# Swapping residues in a minibinder against a bAvd-like protein

Our target was a bAvd-like domain-containing protein from Hyphomicrobiales.

Target sequence: MTRDEFVNPQDLAIVEKFEKAVAYLYPIFQRCPRSHSVLRDRLIGLLFDQVGFLYQAAKSKQASKLYAADANLATLRFWLRFASSPDLKFLSHHQHKVALRHIAEAGSMLGQWIKSAKGNGRSGS

Starting binder sequence: SDEDNLSPEEIEILRAMVAYIQHQMGVDLSPEQQRALLRFMARQGDAVYNMTPDEVYARFRRSQ

Here is the predicted structure of the unmutated complex.
Amino acid sequence: MTRDEFVNPQDLAIVEKFEKAVAYLYPIFQRCPRSHSVLRDRLIGLLFDQVGFLYQAAKSKQASKLYAADANLATLRFWLRFASSPDLKFLSHHQHKVALRHIAEAGSMLGQWIKSAKGNGRSGS
Amino acid sequence: SDEDNLSPEEIEILRAMVAYIQHQMGVDLSPEQQRALLRFMARQGDAVYNMTPDEVYARFRRSQ
């Protein structure tokens, strides 16, 4: 039964959820001063890579792809904090908090996905 | 309580962080423990947003 499903609907829910994060963050990153272009490019890369890792996890159904997605999310969280530092102010405090909500929501869903993949395999929907 | 000083937006951010911390630390907190963690984070003020899940949880554990 599960082998007949290409992508579990719950797997797509995390991608759709993270799309809202992309919609929020991408315009912000595009507005950054040119003096911070290295950080901007890194943040955009991490943001886009997150979508790629989530799709890879969904299509492959391999736990290792879920761990890669989780690691990339943690890396994105770190650089967002750096970007909001008083010295840079690339992100405002409010923008950082909103970004963290998106990170936490996606991270929670990913964590449940990892737990399911480790313990009991995937349930068919 | 400390939650009374937070906007609805801030409360939702902290609720999301509680769930995220549970999964990152691999722990299953009771509803009471989840509320305690949320209150702990509220007491940290804006500093909590600069902590990793590991840092928040370690400090929470010491405070209990």

Every structure and every change in binding described here was computed rather than measured.

## Step 1: E10->Y

We began in the binder's first helix with E10->Y, and predicted binding was far weaker. The glutamate had formed a salt bridge with the target's K97, whereas the tyrosine variant could not be placed reliably on the target. Tyrosine is bulky and uncharged, so losing that ionic pairing was a plausible cause. The starting design remained our baseline, the best design so far.

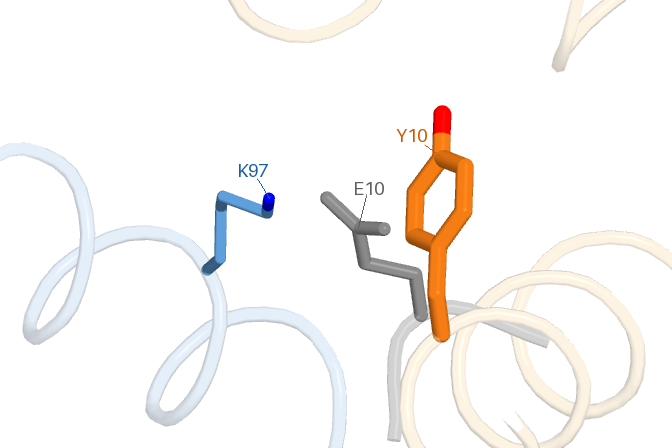
E10->Y laid onto the earlier pose, with the old side chain in gray, the new one in orange and the target's K97 in blue. The close-ups each come from a single predicted structure, whose polar contacts are dashed; the text goes by what most predictions agree on, which may be fewer bonds.

## Step 2: Q24->K

Further along that helix, Q24->K was predicted to diminish binding greatly. The glutamine had hydrogen-bonded to the target's D70. You might expect lysine to pair with that aspartate, but the binder adopted a different pose, with K24 near the target's R81. Repulsion between those positive charges may have contributed.

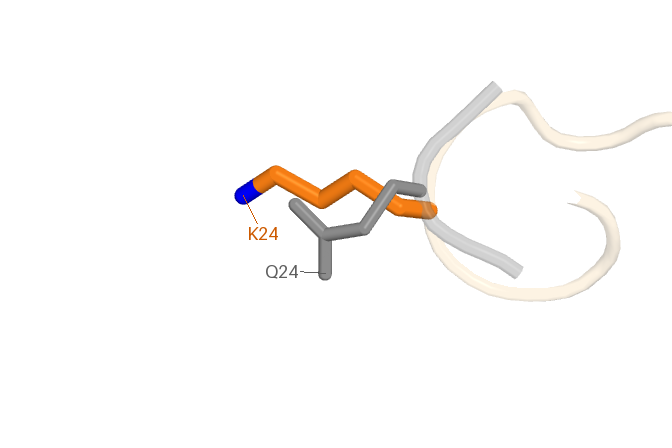
Q24->K with the old binder laid onto the new pose and no target residue near enough to draw.

## Step 3: N50->S

The swap N50->S, in helix 3, was inferior by the score. Serine still rested against the target's R81, but the hydrogen bond from the binder's backbone to that arginine disappeared. Elsewhere, binder Y20 lost its hydrogen bond and packing with target R77, so the cost may have been spread across the interface.

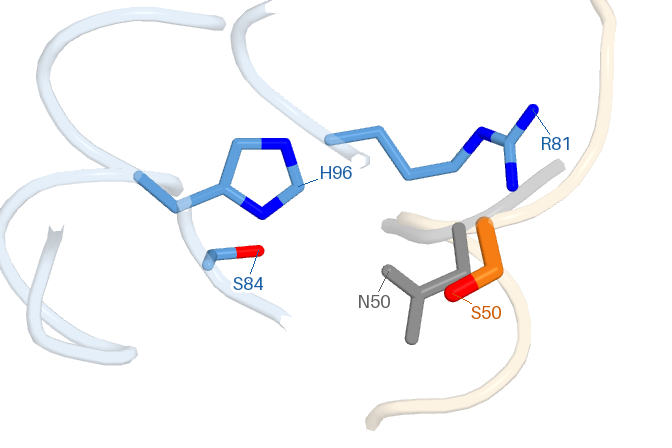
N50->S beside the target's R81, S84 and H96.

## Step 4: Q24->R/D46->S

For Q24->R/D46->S, the predicted effect was strongly negative. In the baseline, Q24 hydrogen-bonded to target D70, while D46, in helix 3, lay against target H93 and hydrogen-bonded to it. The variant gave no dependable pose. Serine may have been a poor substitute beside the histidine, but we could not divide the blame between the swaps.

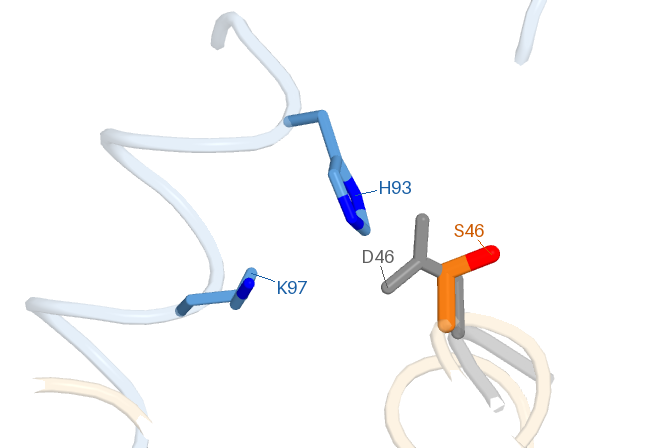
D46->S laid onto the earlier pose, with the target's H93 and K97.

## Step 5: E9->D

Back in helix 1, the E9->D variant was predicted to bind much more weakly. E9 had only grazed the target's H94 and V98, and aspartate keeps the charge while shortening the chain by one carbon. Even so, the binder's placement became uncertain. The contacts did not explain this result.

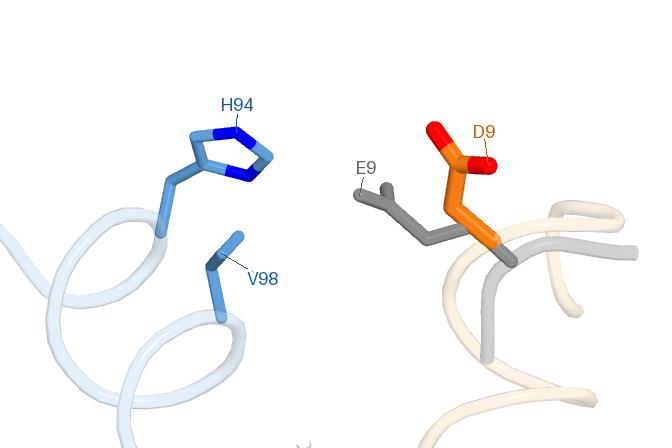
E9->D with the target's H94 and V98.

## Step 6: E9->Q/A16->S

Next came E9->Q/A16->S, which was far inferior by the score. Both positions were in helix 1 and made only faint contact, E9 with target H94 and V98, and A16 with target R101, A104 and E105. One swap removed a charge and the other added a hydroxyl. With no trustworthy pose to inspect, the cause stayed open.

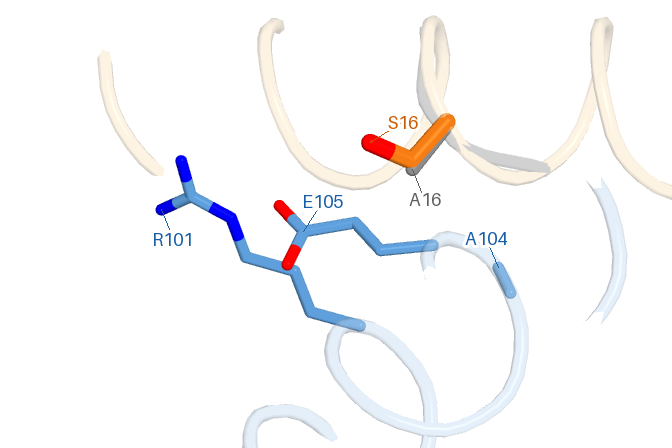
A16->S laid onto the earlier pose, near the target's R101, A104 and E105.

## Step 7: Y20->M

Predicted binding was much weaker with Y20->M. This helix 1 tyrosine had nestled against the target's R77, I103, A104 and G107, and had hydrogen-bonded to R77. The methionine variant could not be positioned with confidence. A broad, rigid ring can cover the shallow surface left by alanine and glycine, which a flexible chain probably did less well.

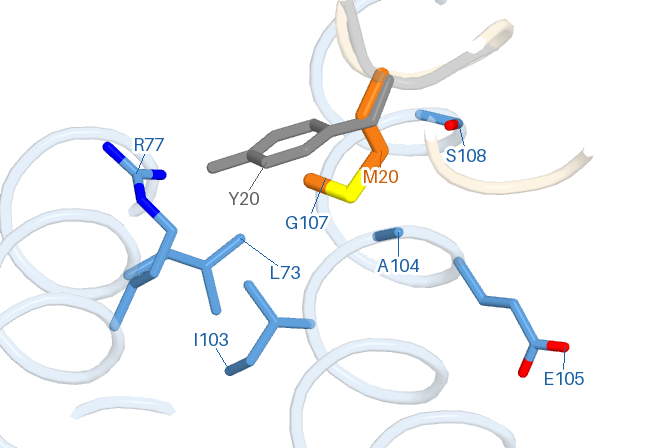
Y20->M laid onto the earlier pose, among target residues including R77, I103, A104 and G107.

## Step 8: E12->L/P53->S

The pair E12->L/P53->S had a large negative predicted effect. E12, in helix 1, had brushed the target's R101, and P53, in helix 4, had leaned on the target's R77. No reliable complex emerged afterward. Losing an acid near one arginine, or a rigid ring against the other, could each have mattered.

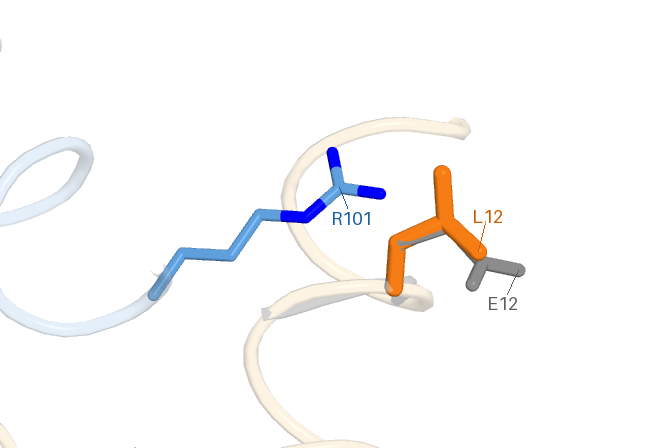
E12->L laid onto the earlier pose, beside the target's R101.

## Step 9: E9->K/I13->L

Together, E9->K/I13->L were predicted to diminish binding sharply. In helix 1, I13 had sat against the target's K97 and R101, whose long stems offer nonpolar surface, while E9 lay at the fringe. The variant's pose was uncertain. Leucine branches differently and may have fitted less well, but even E9->D alone had been costly, so position 9 was also suspect.

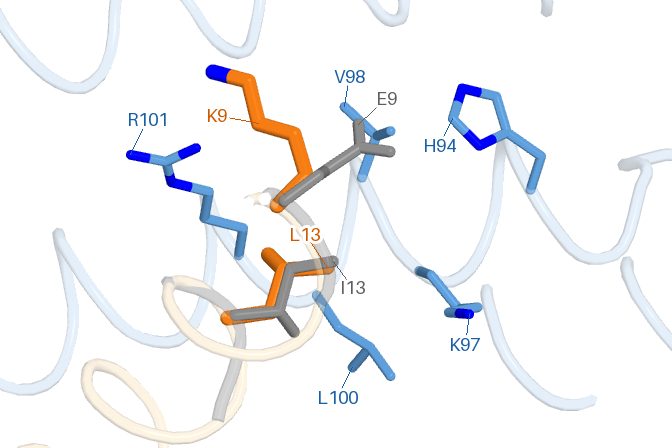
E9->K/I13->L laid onto the earlier pose, with the target's H94, K97, V98, L100 and R101.

## Step 10: M17->Q

With M17->Q, in helix 1, the design was predicted to bind more tightly. Methionine had hardly reached the target's A104, whereas glutamine hydrogen-bonded to the backbone of target L100. An amide of similar length apparently turned a passive position into an anchor.

The backbone of binder M51 also gained a hydrogen bond to target R77. Binder Y20 lost its own bond to R77 and its packing with target I103, suggesting that neither was essential. This became the baseline.

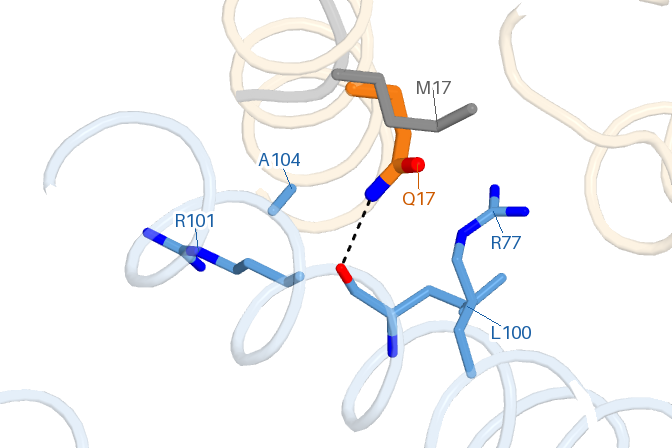
M17->Q among the target's R77, L100, R101 and A104.

## Step 11: E9->D/E12->D

Against that new baseline, E9->D/E12->D was inferior by the score. Position 9 lost its glancing contact with the target's H94 and V98, while D12 skimmed target R101 much as E12 had. Both charges were preserved, so shorter reach or aspartate's lower preference for helices might have been responsible.

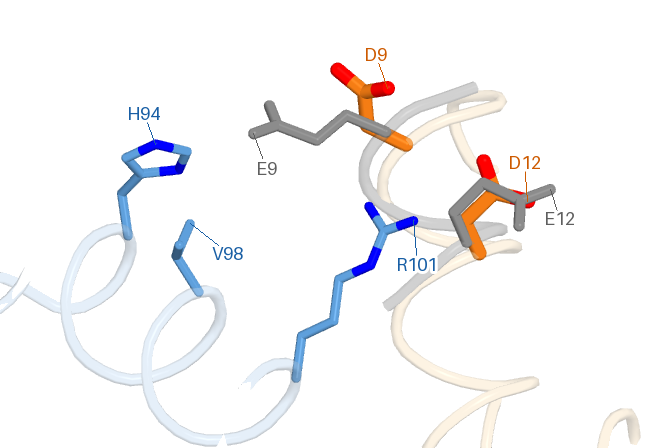
E9->D/E12->D with the target's H94, V98 and R101.

## Step 12: P53->A

In helix 4, P53->A made predicted binding far weaker. The proline had pressed against the target's R77, and alanine kept no lasting contact with the target. This time the swap stood alone, so the loss belonged to position 53. The ring probably supplied a packing surface, a constraint on the backbone, or both.

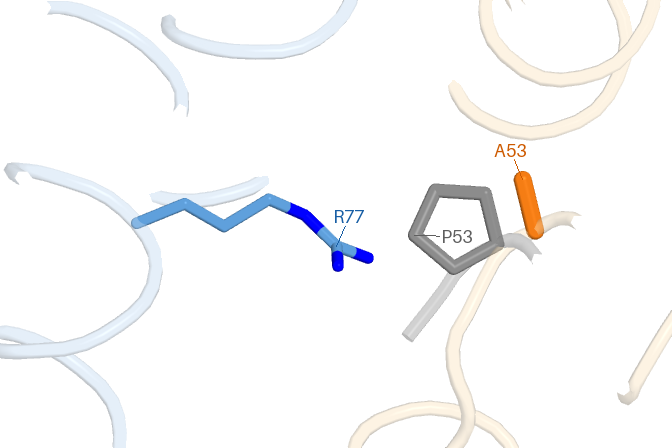
P53->A beside the target's R77.

## Step 13: E3->L/A19->G

The combination E3->L/A19->G was predicted to boost binding. Position 3, in a loop, had no persistent target contact before or after. In helix 1, A19 had just brushed the target's S108, and the backbone of G19 now hydrogen-bonded to it. Removing the methyl group may have allowed a closer approach, although neither swap was tested alone. Both entered the baseline.

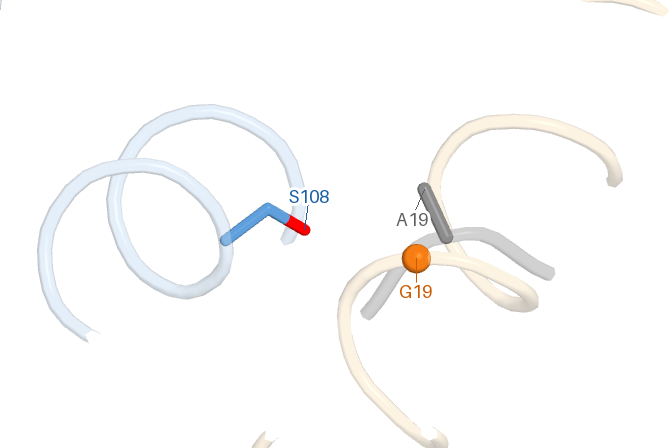
A19->G next to the target's S108.

## Step 14: E9->K/E12->K

Reversing two charges in helix 1 with E9->K/E12->K had a strongly negative predicted effect. The glutamates had made only light contact, E9 with target H94 and V98 and E12 with target R101, yet the lysine variant had no convincing placement. Repulsion from this basic stretch of the target was plausible, though charge alone could not explain the earlier losses with aspartate.

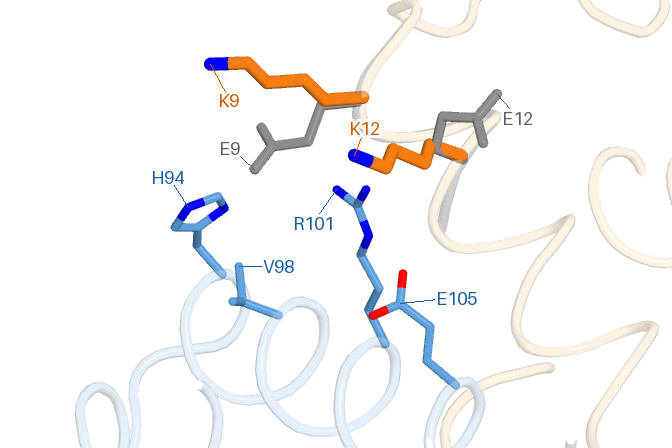
E9->K/E12->K laid onto the earlier pose, with the target's H94, V98, R101 and E105.

## Step 15: E10->D/Q24->R

Also in helix 1, E10->D/Q24->R was superior by the score, and both swaps joined the baseline. D10 preserved the salt bridge with the target's K97, and R24 replaced a hydrogen bond to target D70 with a salt bridge. Binder H23 gained packing against target G107, while binder D46 lost a salt bridge to K97.

Recall that lysine at position 24 had fared badly, so positive charge alone seemed insufficient. Arginine's longer reach and forked tip may have suited D70 better. Its poor showing in step 4 might then have come from D46->S, but the baseline differed too, and arginine was never tried alone.

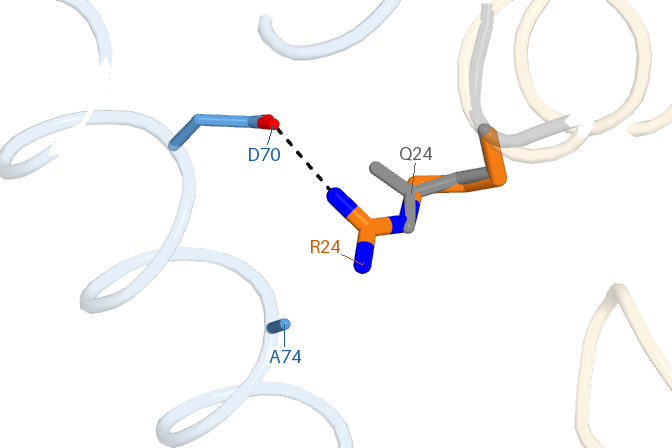
Q24->R with the target's D70 and A74.

## Step 16: I13->F/Y49->N

Predicted binding was weaker after I13->F/Y49->N. In helix 1, phenylalanine kept the contacts with target K97 and R101 and added L100. In helix 3, asparagine retained L100 but lost the tyrosine's contact with K97.

Elsewhere, binder A16 came off target R101, binder H23 came off target G107, and binder E12 approached the like-charged target E105. The larger F13 may have nudged the helix, or the smaller N49 may have left a gap.

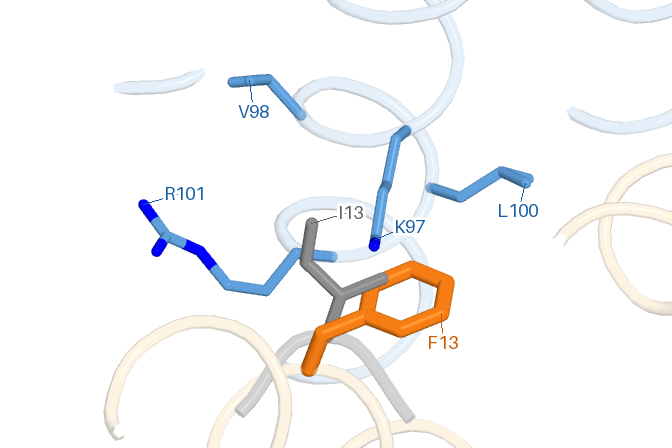
I13->F among the target's K97, V98, L100 and R101.

## Step 17: N50->Q

The helix 3 swap N50->Q left predicted binding essentially unchanged, and it was not carried forward. The backbone hydrogen bond to target R81 gave way to slight contacts with target R81, S84 and H96. Since serine and glutamine both lost that bond, its loss alone was unlikely to explain step 3.

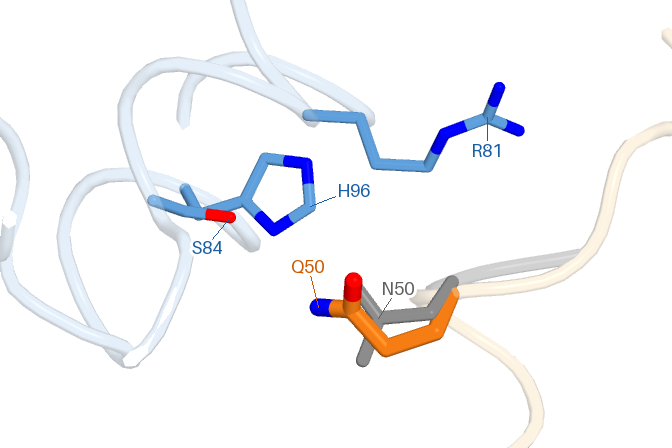
N50->Q beside the target's R81, S84 and H96.

## Step 18: G19->Y/D28->Y

The G19->Y/D28->Y variant was predicted to bind more weakly, so the baseline stood. Y19 gave up glycine's backbone bond to target S108, instead lying against that serine and hydrogen-bonding to target Q112. In the loop, Y28 lost the aspartate's salt bridge with target K115 and found no stable replacement.

Binder H23 gained packing with target S108 and Q112 but lost a hydrogen bond to D70. Binder Y49 reached target H93, while binder A16 and Y20 lost their packing with target R101 and R77, respectively. The new contacts apparently did not make up for those lost, and either swap could have been responsible.

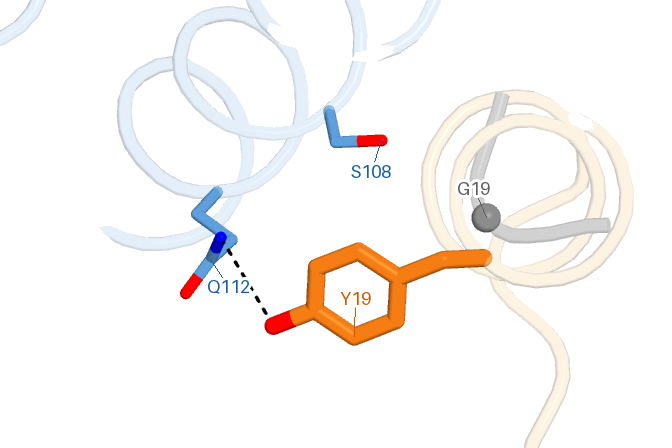
G19->Y with the target's S108 and Q112.

## What this target wants from a binder

The best design came from step 15 and carried E3->L/E10->D/M17->Q/A19->G/Q24->R. It was far superior to the start by the score, and its interface was predicted with confidence.

Final binder sequence: SDLDNLSPEDIEILRAQVGYIQHRMGVDLSPEQQRALLRFMARQGDAVYNMTPDEVYARFRRSQ

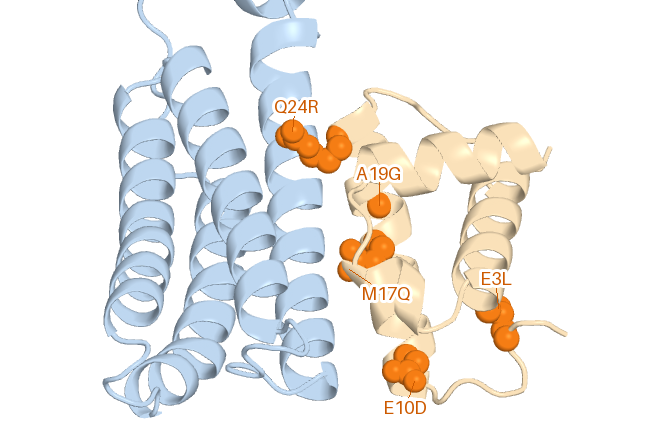
The whole final complex, with the target in pale blue, the binder in pale orange and side chains that differ from the start as orange spheres.

The predictions favored a binder whose first helix lay along the target's helical surface, with complementary charges toward each end. That meant an acid at binder position 10 for target K97, arginine at 24 for target D70, and an acid at loop position 28 for target K115.

Between those charges, they favored a close fit. Binder I13 and A16 supplied nonpolar surface against target R101, Y20 spread its ring over target R77, A104 and G107, and H23 lay against target G107 and G111 while hydrogen-bonding to D70. Glutamine at 17, bonded to the backbone of target L100, was the only gain isolated by a single swap. Glycine at 19, bonded to target S108, arrived as part of a pair.

Beyond that helix, the clearest preference was for proline at 53 against target R77, which the backbone of binder M51 also engaged. Binder D46 offered a hydrogen-bonding acid to target H93, and Y49 an aromatic ring to target K97 and L100, though neither was changed alone. Position 50 accepted either amide side chain.

The predictions disfavored tyrosine at 10, methionine at 20, lysine at 24, serine at 50 and alanine at 53. They also favored leaving binder E9 and E12 alone: every variant that altered either fared worse, however slight their modelled contacts looked.